# Design notebook: a helical minibinder against an OmpA family protein

The target is an OmpA family protein from Acetobacteraceae; the chain used may be one domain of it. The binder is a minibinder of 80 residues. Every structure and ranking below is computed, so binding effects are inferences, not observations.

Target sequence: MRPAFAAFALMAMLAAGCAMRPPVSELPPRIVFFSEDSSGLDESAAAVVSDAAALAKEYPNAPVRVLGYADPDGGPDYNKALSRARAERVATMLKEKGVAAERITIGARGPVPFELAPIESRRVEIKLGN

Starting binder sequence: MEELLEKIKEKLEEFKEKIKKEPLNKSELERKLDETFVEVLILMREEAKKNPKSKRKYQFYLNIFYYEGQEAILEVLKSQ

## The site

The target offers a greasy strand centred on I31 and F33. Beside it lie a helix running from S44 to D51, a proline-rich stretch around P22 and P28, and a mixed patch formed by E115, L116, I119 and E120.

The binder answers with two helices. On helix 2, F37 sits against the target's F33 and E120, while V38 and L41 lie on L116. On helix 3, L62 and Y66 cover F33, N63 hydrogen-bonds to S44 and to the backbone of F33, and E71 forms a salt bridge with R30. Further along, L74 and K78 rest on P22. Each mutant below is compared with the running best, which at first is this starting design.

## R45F + Y66K

The mutant carrying R45F and Y66K ranks far lower, so the starting design stays. R45 only grazes the target's L116, but Y66 lies on I31 and F33. Neither replacement has a trustworthy modelled placement. A likely reason is that lysine puts a charge where an aromatic ring had covered greasy residues, though the pair isn't separated.

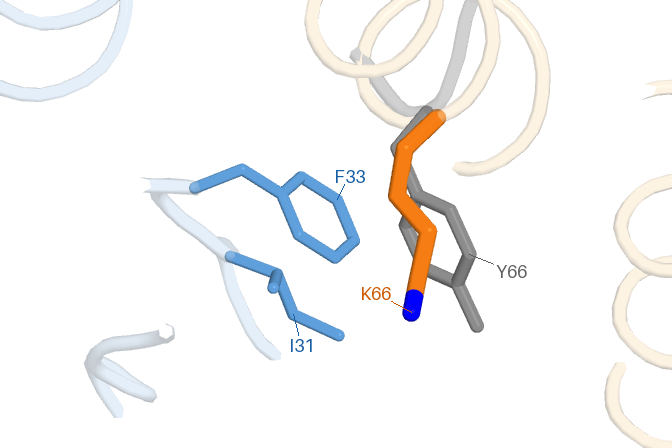
Y66K laid onto the earlier design's pose, with the old side chain gray, the new one orange and target residues I31 and F33 blue. The close-ups each come from a single predicted structure, whose polar contacts are dashed; the text follows the consensus of the predictions, so the two can differ.

## L62P

L62P, a single replacement on helix 3, ranks lower and is dropped. L62 packs against the target's F33 and I119; the model gives no reliable position for P62. Proline fits poorly within a helix, which probably disturbs more than this one contact.

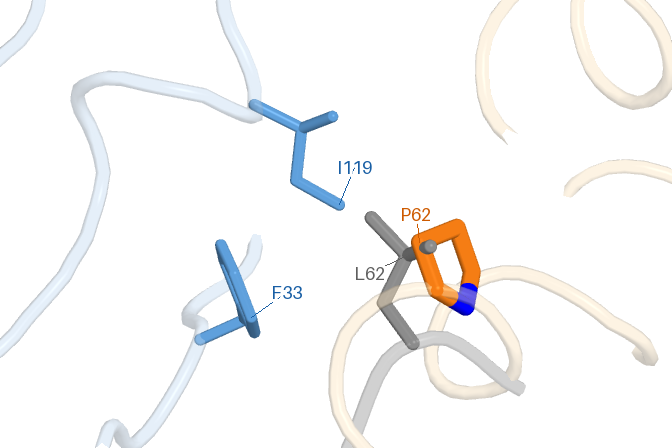
L62P laid onto the earlier design's pose, beside target residues F33 and I119.

## D34H + Q80R

With D34H on helix 2 and Q80R at the chain's end, the mutant ranks higher and becomes the running best. D34 had no steady partner, whereas H34 hydrogen-bonds to the target's E115. Removing a negative charge near that acid plausibly helps. R80 touches nothing steadily, as Q80 did before it, and K78 loses its packing on M20. The two replacements were not tested apart.

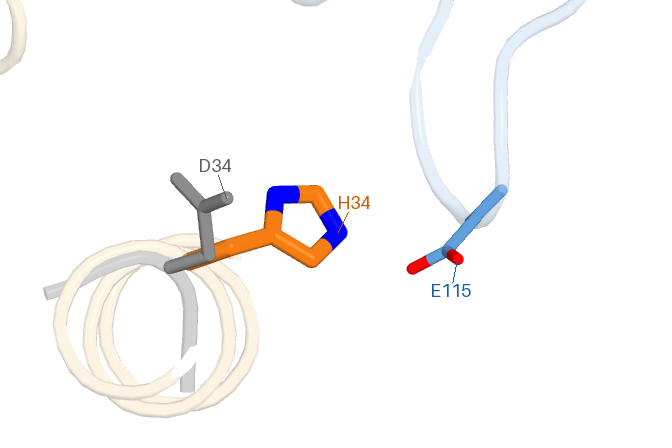
D34H, with target residue E115.

## R45Q + Y66R

R45Q and Y66R together rank far lower, and the running best is unchanged. Once more, Y66's packing on I31 and F33 is given up, and neither new side chain is placed with confidence. Arginine is long, but its charge probably suits this greasy strand badly. Q45 replaces a residue that had only slight contact with L116, so its share is unclear.

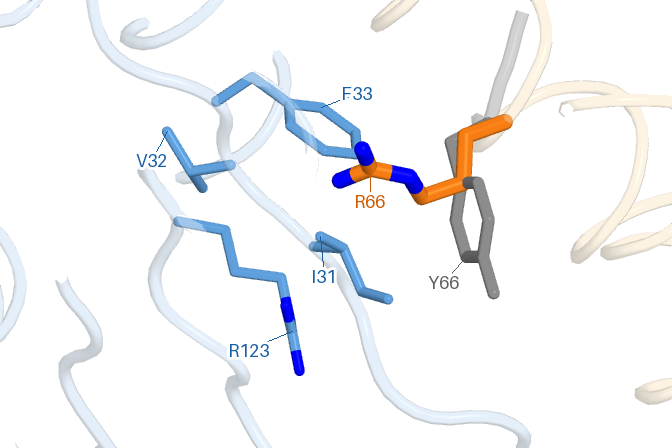
Y66R laid onto the earlier design's pose, with target residues I31, V32, F33 and R123.

## E30N + L62I

This mutant, E30N plus L62I, ranks lower and is not kept. I62 still packs on the target's F33 and I119, and N30 keeps a faint touch on P28 but not P29. Elsewhere Y67 gains a hydrogen bond to D51, while L41 loses L116. That lost greasy contact may contribute, but the contacts don't settle which replacement matters.

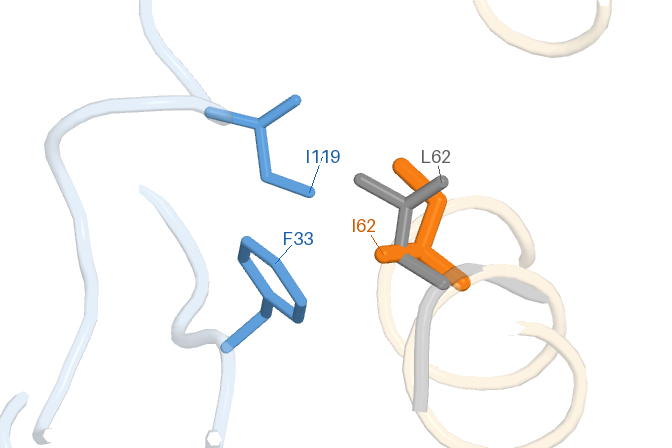
L62I, with target residues F33 and I119.

## L74F

L74F ranks lower, leaving the running best in place. L74 packs on the target's P22; F74 does too, and adds L27. The extra contact brings no predicted gain. Phenylalanine's bulk may be awkward here, but the listed contacts don't show why.

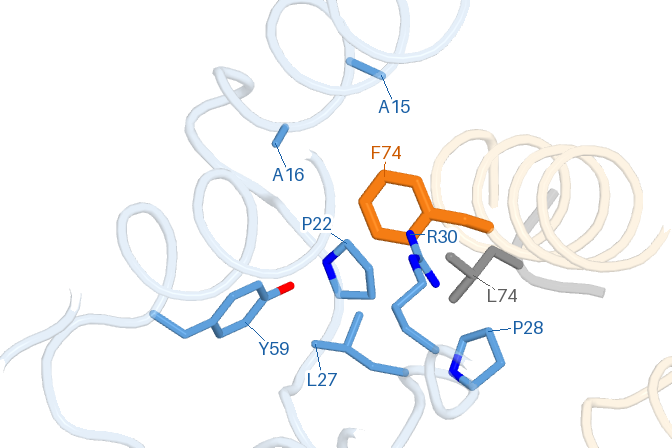
L74F, with target residues A15, A16, P22, L27, P28, R30 and Y59.

## E30L + F37M + Q59Y + Y67H

Four replacements, E30L, F37M, Q59Y and Y67H, produce a mutant that ranks far lower and is set aside. The residues they replace cover much of the site: F37 on F33 and E120; Q59 on F33, F34 and D42, with hydrogen bonds to S35 and the backbone of F33; Y67 on D51; and E30 lightly on P28 and P29. None of the new side chains has a dependable pose. Losing F37's aromatic ring may hurt, but the blame can't be divided.

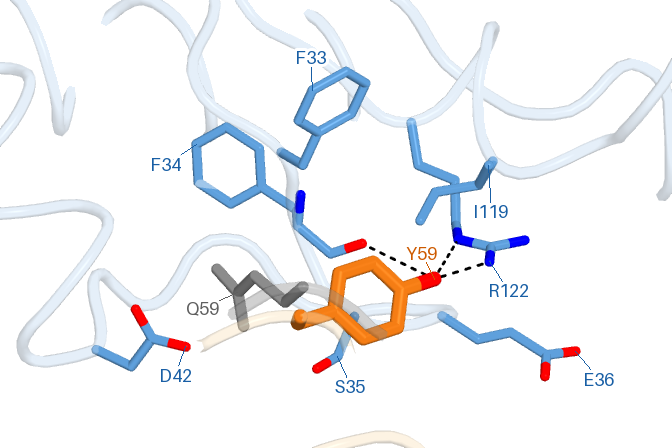
Q59Y, with target residues F33, F34, S35, E36, D42, I119 and R122.

## L41N

Replacing L41 with asparagine ranks lower, and the mutant is dropped. L41 packs on the target's L116 and E120; N41 merely brushes A117, and F37 loses its packing on F33. The likely cause is simple: a polar side chain is a poor substitute for a greasy one against L116.

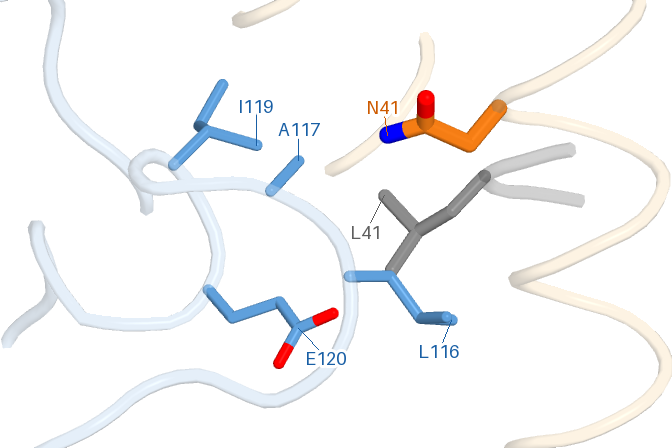
L41N, with target residues L116, A117, I119 and E120.

## V38L

V38L ranks higher and is carried forward as the running best. V38 had only light contact with the target's E115 and L116, and L38 packs on both. As this is a lone replacement, the predicted gain belongs to it. Leucine's larger greasy side chain probably fills space that valine left open.

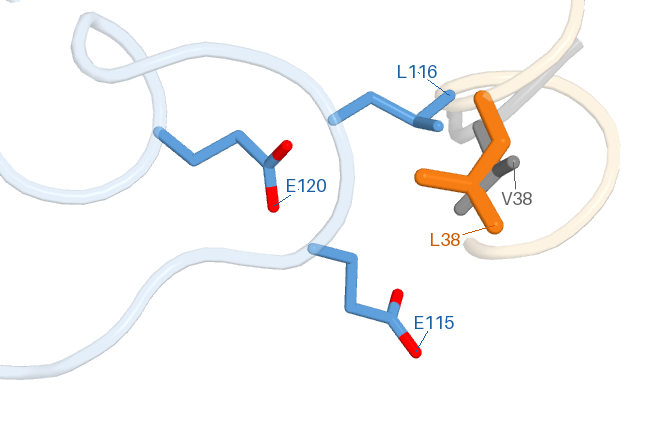
V38L, with target residues E115, L116 and E120.

## N63D + Y67K

N63D with Y67K ranks far lower, so L38's design remains the running best. N63 packs on F33, S44 and A45 and hydrogen-bonds to S44 and the backbone of F33; Y67 packs on D51. Neither replacement is confidently placed. Lysine's charge should suit D51, so charge at that position doesn't explain the fall. Swapping N63's neutral amide for an acid may, but this isn't isolated.

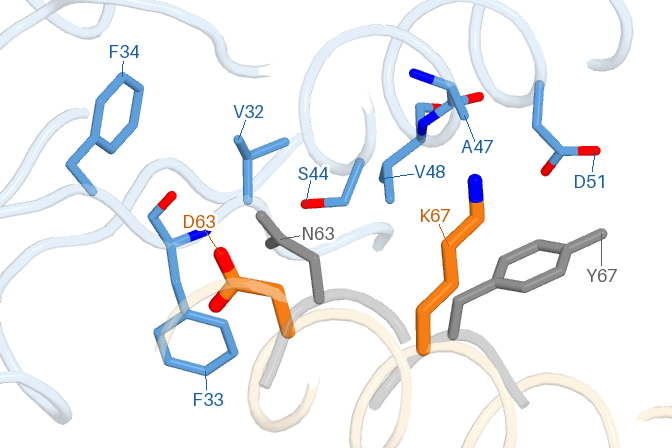
N63D and Y67K laid onto the earlier design's pose, with target residues V32, F33, F34, S44, A47, V48 and D51.

## L62F + L74I

Joining L62F to L74I gives a mutant that ranks far lower and goes no further. Yet F62 still packs on the target's F33 and I119, and I74 on P28, just as the leucines did. The contacts therefore don't explain the drop, nor do they say which replacement is responsible.

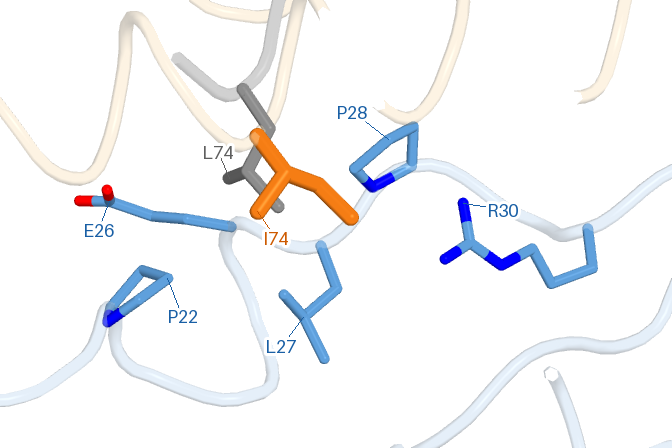
L74I, with target residues P22, E26, L27, P28 and R30.

## Q70K

The single replacement Q70K ranks far lower and is rejected. Q70 packs on the target's P28 through a neutral side chain. K70 has no credible modelled pose. Lysine brings a positive charge to a proline that can't pair with it, which is a plausible reason for the loss.

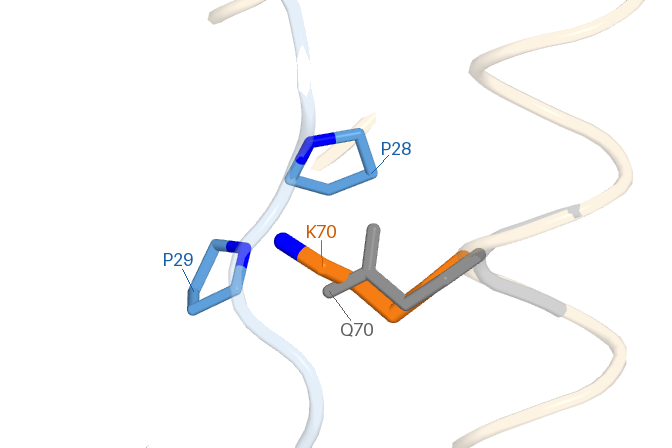
Q70K laid onto the earlier design's pose, with target residues P28 and P29.

## F37H

F37H, tested alone, ranks far lower, and the running best stands. F37 packs on the target's F33 and E120, while H37 can't be placed reliably. Histidine keeps an aromatic ring but is smaller and more polar, so it probably covers F33 less well.

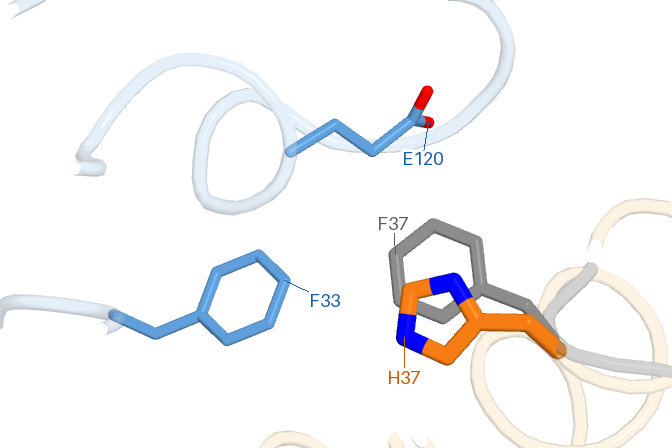
F37H laid onto the earlier design's pose, with target residues F33 and E120.

## R45Q + L62F

R45Q combined with L62F ranks lower and isn't kept. F62 holds the old contacts with F33 and I119, and Q45 lightly touches L116 and A117. Around them, K26 gains a hydrogen bond to the backbone of L27, E30 packs on P28 and L41 on A117, while L38 loses E115. More is gained than lost, so contacts alone don't account for the result.

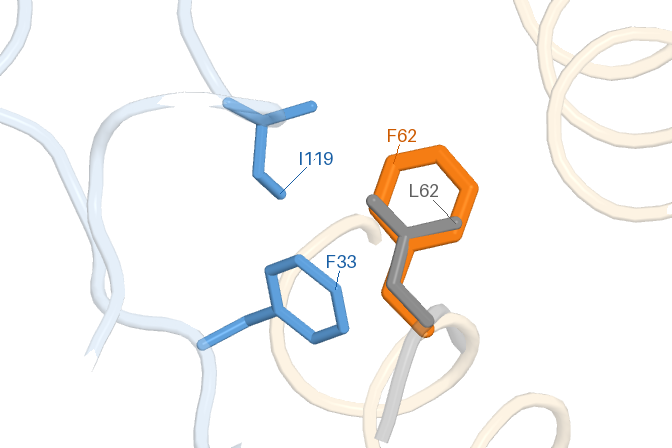
L62F, with target residues F33 and I119.

## I42S + Q59K + L62W + Y66F

The mutant with I42S, Q59K, L62W and Y66F ranks far lower and is discarded. In the running best, I42 packs on L116, Q59 on F33, F34 and D42, L62 on F33 and I119, and Y66 on I31 and F33. None of the four new side chains is modelled with confidence. Serine is a weak match for greasy L116, but no replacement can be singled out.

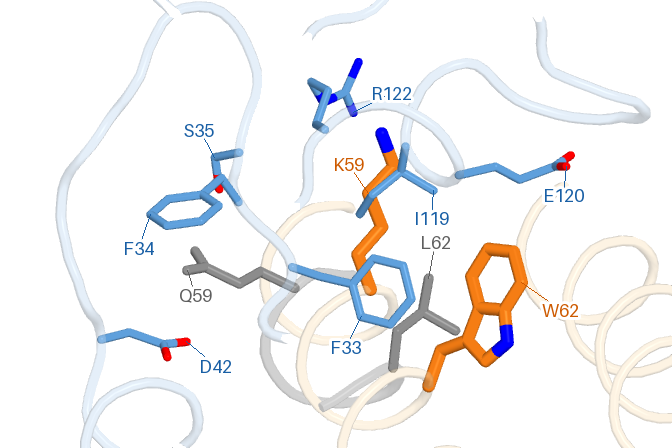
Q59K and L62W laid onto the earlier design's pose, with target residues F33, F34, S35, D42, I119, E120 and R122.

## Q59T + Y67H

Q59T and Y67H together rank far higher, and the mutant becomes the running best. T59 keeps F33, F34 and the hydrogen bond to S35, and adds I119, though it gives up D42 and the backbone of F33. H67 packs on A47, V48 and D51 and hydrogen-bonds to D51. E30 and I64 gain packing on P28 and S44, and F60's backbone hydrogen-bonds to S44; N63 loses its bond to S44, and Q70 its packing on P28. Histidine, smaller than tyrosine and still polar, may suit the ground around D51, but the pair shares the credit.

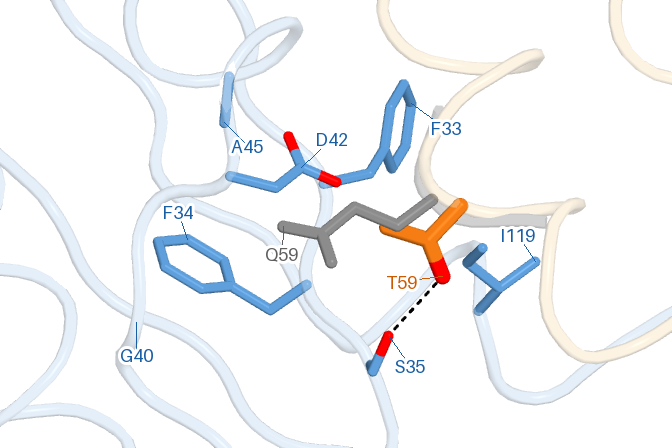
Q59T, with target residues F33, F34, S35, G40, D42, A45 and I119.

## F37W + E71D

F37W plus E71D ranks lower, so the running best is retained. W37 keeps F33 and E120 and adds I119. D71 retains the salt bridge with R30 and, like E71, sits near D51, an unfavourable like charge. R31 even gains a salt bridge with E115. These contacts don't explain the lower rank.

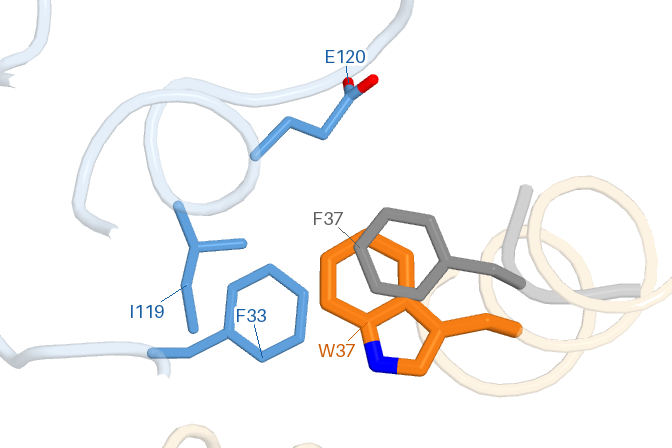
F37W, with target residues F33, I119 and E120.

## K26L + Y58E + L62V + K78R

K26L, Y58E, L62V and K78R arrive together; the mutant ranks higher and is the new running best. L26 keeps its packing on the target's E26 and P28 but drops a hydrogen bond to the backbone of S25. V62 still covers F33 and I119, and R78 retains P22 and the salt bridge with the target's E58. The clearest addition is the binder's E58, which packs on I119 and forms a salt bridge with R122. That opposite-charge pairing may help, though no replacement is isolated.

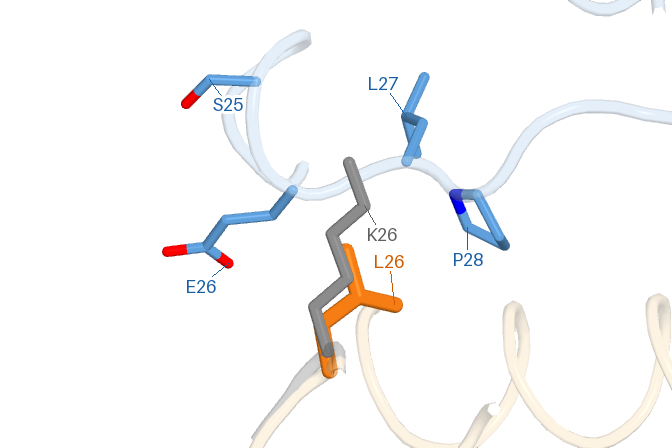
K26L, with target residues S25, E26, L27 and P28.

## L74I

L74I, now alone, ranks far lower and is not carried forward. L74 makes only light contact with the target's P22, L27, R30 and L55, and I74 has no reliable pose. Isoleucine is equally greasy and similar in size, so the contacts offer no firm reason for so large a drop.

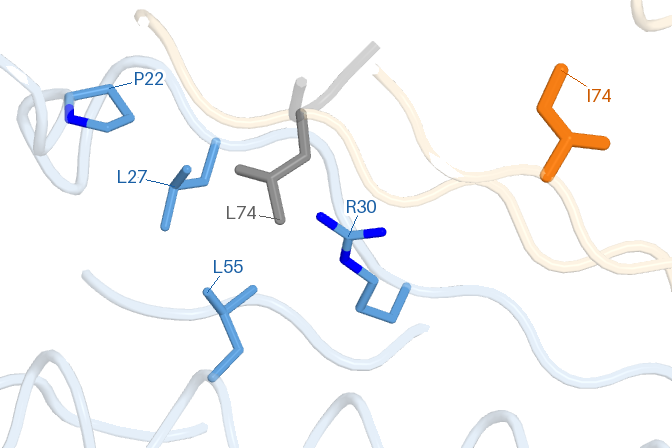
L74I laid onto the earlier design's pose, with target residues P22, L27, R30 and L55.

## The overall best

The best design is the mutant that brought in K26L, Y58E, L62V and K78R on top of D34H, Q80R, V38L, Q59T and Y67H. It ranks far higher than the start, with a confidently modelled interface.

Final binder sequence: MEELLEKIKEKLEEFKEKIKKEPLNLSELERKLHETFLEVLILMREEAKKNPKSKRKETFYVNIFYHEGQEAILEVLRSR

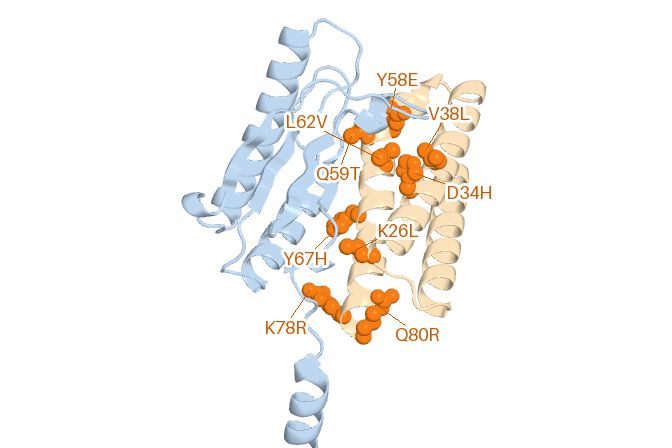
The whole final complex, target pale blue and binder pale orange, with side chains that differ from the start as orange spheres.

## What this target wants from a binder

The predictions favor a greasy core over F33, I119 and L116. Position 37 wants phenylalanine: histidine alone ranks far lower, and mutants containing methionine or tryptophan also fall. Position 41 wants a greasy side chain rather than asparagine, and position 38 prefers leucine to valine. At 62, leucine and valine both appear in running bests, while proline alone ranks lower. Isoleucine, phenylalanine and tryptophan there appear only in losing combinations.

Tyrosine at 66 and asparagine at 63 are best left in place, though their replacements were never tested alone. Position 70 favors neutral glutamine over lysine. Position 74 favors leucine, since phenylalanine and isoleucine each rank lower alone.

At the polar edges, histidine at 34 near E115, histidine at 67 near D51 and glutamate at 58 near R122 all look promising, but each came with other replacements, and histidine at 67 also appears in a losing combination. The thing to avoid is charge or polarity set against the greasy strand and L116. Keeping a contact is no guarantee either, as several mutants that kept theirs still rank lower.